# Substitutions in a minibinder against HisF

The target was the imidazole glycerol phosphate synthase subunit HisF.

Target sequence: MLSKRIIPCLDVRDGRTTKGIKFRNNVDIGDPVDMGRFYYEEGADEIVFYDITASSDRRGIMLDVVKRVAETIFIPFSVGGGIRTLEDMRDVLLAGAEKVSVNSAAVLNPDIISQGAEAFGSQCIVLGMDVKHVAPSTRIPSGYEIVINGGRTTTGFDALWWALEAERLGAGEICLNSIDADGTRDGYELRLTRLISTSVRIPVIASGGAGTPNHLADVLKQGRADAALIASMVHYGTYSIRRIKQFLDDNGIRVRKTW

Starting binder sequence: MDEEFKEIVKELLEVVKKHPELKEFIKSRIFEKNRILFAFKVLEILGDVDEAIKVFDVPKYIRASENPEELVKYLFEKLEEV

Structure prediction before any mutation:
Amino acid sequence: MLSKRIIPCLDVRDGRTTKGIKFRNNVDIGDPVDMGRFYYEEGADEIVFYDITASSDRRGIMLDVVKRVAETIFIPFSVGGGIRTLEDMRDVLLAGAEKVSVNSAAVLNPDIISQGAEAFGSQCIVLGMDVKHVAPSTRIPSGYEIVINGGRTTTGFDALWWALEAERLGAGEICLNSIDADGTRDGYELRLTRLISTSVRIPVIASGGAGTPNHLADVLKQGRADAALIASMVHYGTYSIRRIKQFLDDNGIRVRKTW
Amino acid sequence: MDEEFKEIVKELLEVVKKHPELKEFIKSRIFEKNRILFAFKVLEILGDVDEAIKVFDVPKYIRASENPEELVKYLFEKLEEV
Repeated sequence: MLSKRIIPCLDVRDGRTTKGIKFRNNVDIGDPVDMGRFYYEEGADEIVFYDITASSDRRGIMLDVVKRVAETIFIPFSVGGGIRTLEDMRDVLLAGAEKVSVNSAAVLNPDIISQGAEAFGSQCIVLGMDVKHVAPSTRIPSGYEIVINGGRTTTGFDALWWALEAERLGAGEICLNSIDADGTRDGYELRLTRLISTSVRIPVIASGGAGTPNHLADVLKQGRADAALIASMVHYGTYSIRRIKQFLDDNGIRVRKTW
Repeated sequence: MDEEFKEIVKELLEVVKKHPELKEFIKSRIFEKNRILFAFKVLEILGDVDEAIKVFDVPKYIRASENPEELVKYLFEKLEEV
């Protein structure tokens, strides 16, 4: 039986993290490399860096961050945000990221998934999915719709369909974000997560709504997720990754402990 | 065979009892290569995502098993009892 993964996610703008508070005297909470190393030493299984920089002409700044992270952090990490082309993927992977996450670019051009999988291997291609609950209809039979632009733009893609289609095209993993749960800290969207995780054969990372270690236990058990993505829950010092993993272990959820 | 799989199958059987037309569809198609077609046909028949998840849980669990043949045999034996 495979261990479940706990994955902190860092938003990076112009080479700096945008959220967090001081955890310890010697950590620069604005430096994604320092924050990544901190989570690595705390026992994170992977790390996600999302580039939210406003202009794509500043890509060299994020690539420099990726290179520095790769020299410091010896667990897998992925990069998302603004990945639109095969060249974007290549640049990030060559800089040292293990995976790339594509979202809106894949919605607009699904063939980029198969092109990326063919060029770099399916294990490198993560589909980012932002999902909103809607009334079931003939157009959206699952009642879950793919959205882009931070949830402001509907796509007409049924989320169950999109997950299965992206897998068919060669995606190696799904990062499943519930727009409805995101930022609430009231728990993950368990129904959505279970729907997708039971339907696809590739791993599913649950995202959106984490607030307590019990929320991770729920989504990893009832939601059938392979991994749980966390952000504010650990960035503000409320919980450590070590405490989260100890809680999960105490509740019969297999996790990798590196301490 | 562990108790988690028996519970998953029990939940599937409750869905099949409510929707008898699923019995033969599941027996013939539960390992369908076209998984989009399977998933959306199940949703069409059931009209309910919560029930559809109970159908999808079974092949997912079997595929993760070290002994899938034993689980398939158990599933089909239980389906015949409905």

Every structure and binding outcome here came from prediction, and none was measured.

## K60Y

The first candidate, K60Y in binder helix 4, neither helped nor hurt predicted binding. K60 had hydrogen-bonded to the backbone of target S197 and V200 and rested against T198. Tyrosine gave up those bonds and lay against target S197, T198 and R224. Elsewhere, binder R63 gained a hydrogen bond to the target backbone, while binder I36 and F56 lost some packing. Gains and losses may have cancelled, and the starting design remained the running best.

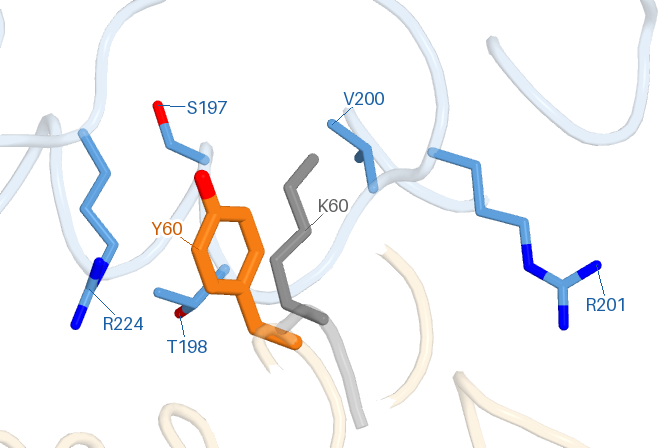
K60Y near target S197, T198, V200, R201 and R224, with the old side chain gray, the new one orange and target residues blue. The close-ups each come from a single predicted structure, whose polar contacts are dashed; the description keeps to bonds found in a majority of the models.

## I53K

Here I53K, also in helix 4, lowered predicted binding sharply. Isoleucine had nestled against target R194 and L195, whereas the lysine candidate could not be placed reliably on the target. A positive charge beside an arginine and a leucine was probably a poor replacement for a branched hydrocarbon. I53 stayed.

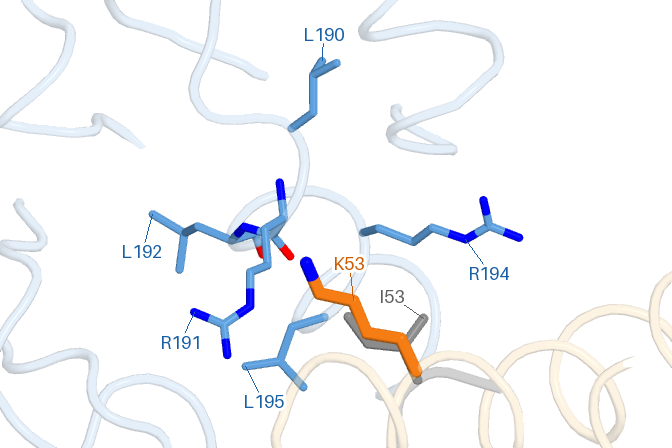
I53K, laid onto the earlier design's pose, with target L190, R191, L192, R194 and L195.

## D57N

With D57N, the binder's modelled affinity fell. The aspartate in helix 4 had formed salt bridges with target R194 and R224. Asparagine, similar in shape but neutral, only grazed those arginines and target T198. It apparently surrendered the salt bridges without gaining a firm contact in return, and was discarded.

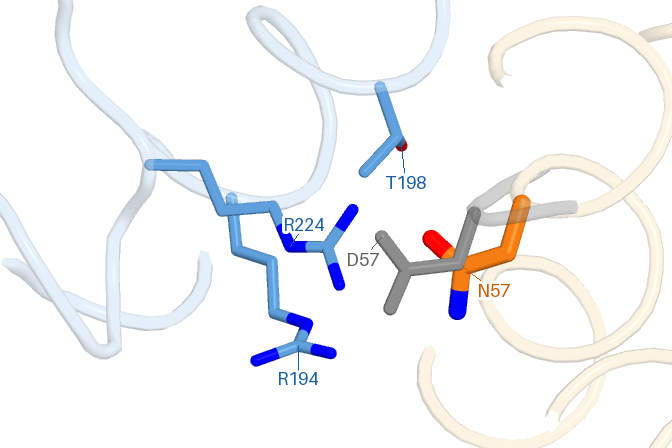
D57N with target R194, T198 and R224.

## F40W

F40W, in binder helix 3, seemed to diminish predicted affinity greatly. Phenylalanine had sat against target P141, D158, L160 and W161. Tryptophan lost the contact with L160 while keeping the others, suggesting that its larger ring could not settle into this mostly nonpolar patch as well. F40 was retained.

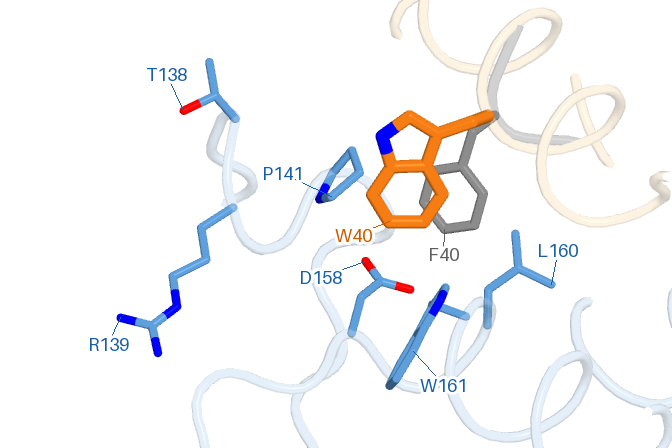
F40W with target T138, R139, P141, D158, L160 and W161.

## F56W

F56W was predicted to render the binder far less potent than the running best. The phenylalanine in helix 4 had leaned on target L195 and T198, but tryptophan yielded no trustworthy model of the complex. The bulkier ring may not have fitted between the proteins, and the substitution was dropped.

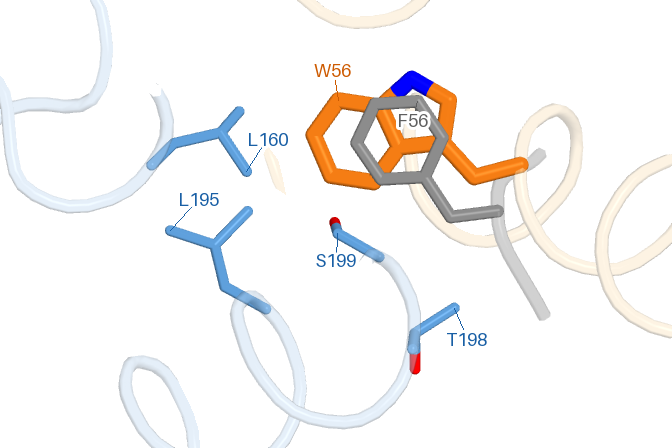
F56W with target L160, L195, T198 and S199.

## F40R

Owing to F40R, the modelled complex weakened severely. No dependable binding arrangement emerged, so the arginine's contacts could not be read. Although target D158 offered an opposite charge, a flexible, charged side chain presumably could not replace the ring's fit against target P141, L160 and W161. The running best was unchanged.

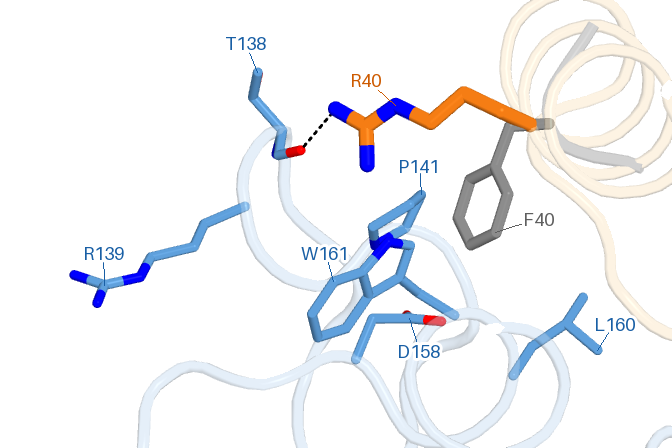
F40R with target T138, R139, P141, D158, L160 and W161.

## D50S

D50S made little difference to computed binding. The aspartate in helix 4 had lain against target R191 and formed a salt bridge with it, while serine scarcely reached it. That bridge therefore appeared dispensable, perhaps because water competes well for charged groups. With no gain, D50 was kept.

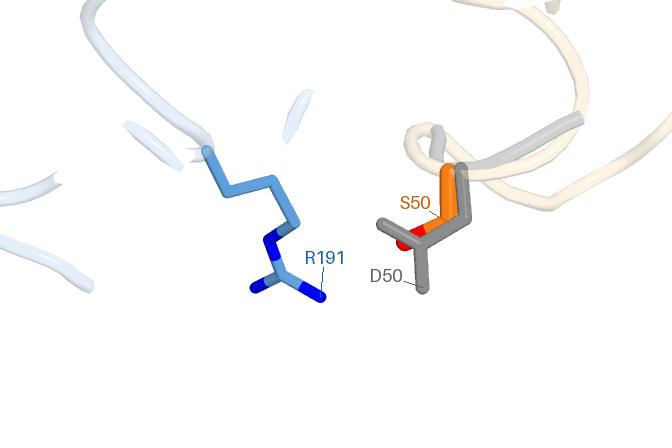
D50S with target R191.

## R63H

Here R63H raised predicted binding. The arginine in helix 4 had pressed against target R201, bringing like charges together. Histidine, shorter and usually neutral, preserved the contact and probably relieved the repulsion. This candidate became the running best, and H63 was carried forward.

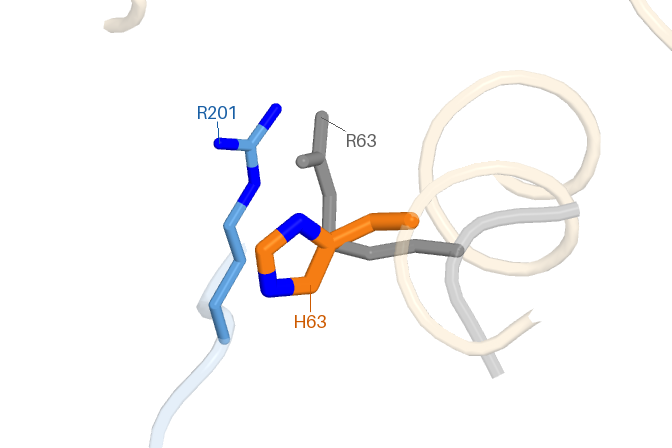
R63H with target R201.

## F40Y

When the binder was modified through F40Y, its expected affinity fell. Tyrosine kept phenylalanine's contacts with target P141, D158, L160 and W161 and added a hydrogen bond to D158, so the contacts alone did not explain the decline. One possibility was that taking the hydroxyl out of water cost more than the bond repaid. The loss was milder than with tryptophan or arginine, but F40 stayed.

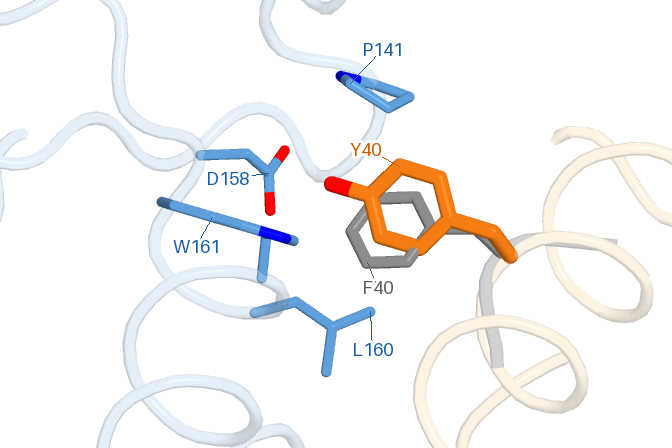
F40Y with target P141, D158, L160 and W161.

## F56Q

F56Q appeared to cut modelled affinity steeply. Glutamine still met target T198 but lost phenylalanine's contact with L195. Together with the tryptophan result, this suggested that the site needed both a nonpolar surface and a suitable size. The candidate was set aside.

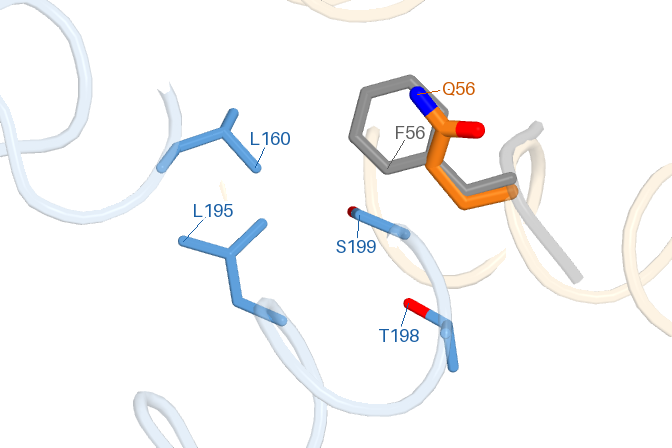
F56Q with target L160, L195, T198 and S199.

## A39R

A39R left the binder much less potent than the running best in the prediction. The alanine in helix 3 had only brushed target L160 and L164. Arginine reached target S199, hydrogen-bonding to it and to the backbone of T198, while binder I36 lost contact with target E165. The new bonds may have been outweighed by crowding a long, charged side chain beside the target's leucines. A39 was retained.

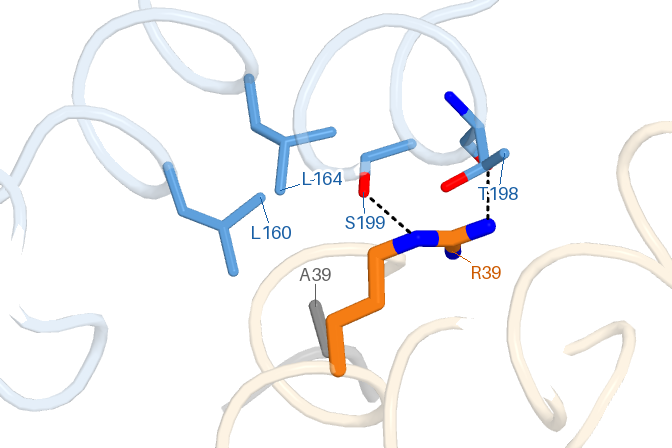
A39R with target L160, L164, T198 and S199.

## E4K

After E4K, the computed complex held about as well as before. This glutamate in binder helix 1 had formed a salt bridge with target R224 in the starting design, but hardly reached it in the running best. Lysine made no consistent contact with the target. Tolerance of a charge reversal suggested a peripheral position, and E4 was left in place.

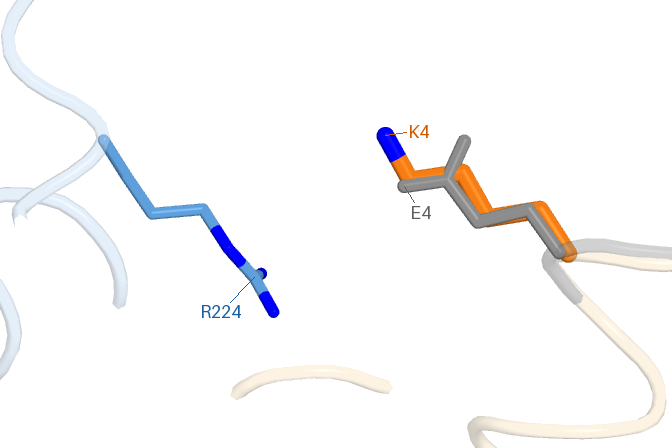
E4K with target R224.

## D57S

The next candidate, D57S, helped predicted binding. Serine exchanged the salt bridges with target R194 and R224 for a hydrogen bond to R224. Binder I53 also gained contact with target T198 as binder F56 lost it. Negative charge was evidently not essential here. Unlike asparagine, tried earlier without H63, the smaller serine made a definite hydrogen bond and may have let the helix settle more comfortably. This candidate, carrying S57 and H63, became the running best.

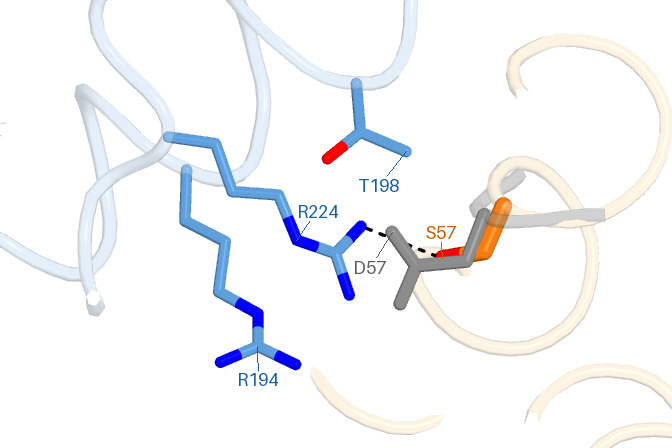
D57S with target R194, T198 and R224.

## H63R

Here H63R, which restored the original arginine, lowered modelled binding. Both side chains touched target R201, but arginine again put a positive charge beside it. This supported the inference that histidine helped by easing repulsion, now with S57 present as well. H63 was kept.

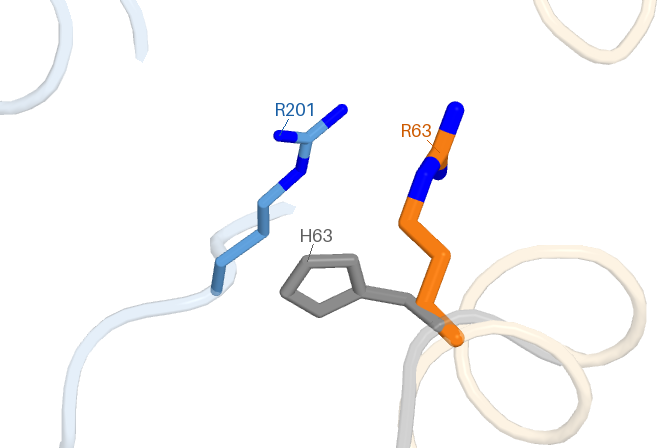
H63R with target R201.

## The resulting design

The best design overall combined R63H and D57S. Its predicted binding was far better than that of the starting design, and its interface was modelled with confidence.

Final binder sequence: MDEEFKEIVKELLEVVKKHPELKEFIKSRIFEKNRILFAFKVLEILGDVDEAIKVFSVPKYIHASENPEELVKYLFEKLEEV

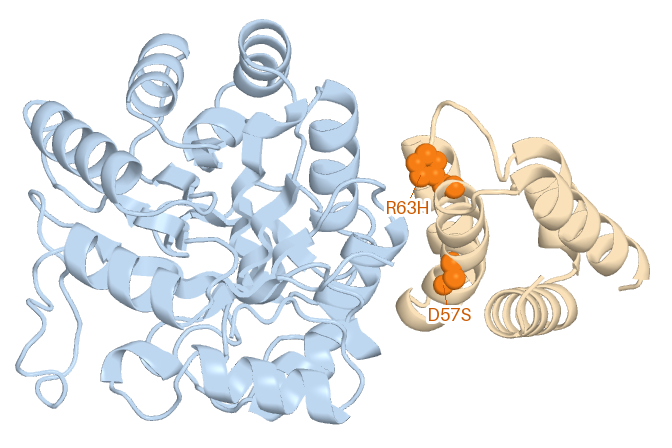
The whole final complex, with the target pale blue, the binder pale orange and the side chains that differ from the start as orange spheres.

## What HisF wants from a binder

The predictions favored a closely fitted nonpolar core on binder helices 3 and 4: F40 against target P141, L160 and W161, I53 against target R194, L195 and T198, and F56 against target L195. Binder I36, L43 and V49 added packing, and binder R35 formed a salt bridge with target E167, though none of these was varied.

Beside the target's arginines, the predictions preferred neutral side chains at two binder positions: serine at 57, hydrogen-bonded to R224, and histidine at 63, against R201. Binder positions 4, 50 and 60 tolerated the substitutions tried.

The predictions argued against larger rings or polar groups at binder positions 40 and 56, asparagine at 57, and positive charge at 53 or 63. They also preferred the small alanine to arginine at 39. Extra hydrogen bonds did not by themselves improve predicted binding, and a good nonpolar fit with less charge conflict appeared to matter more.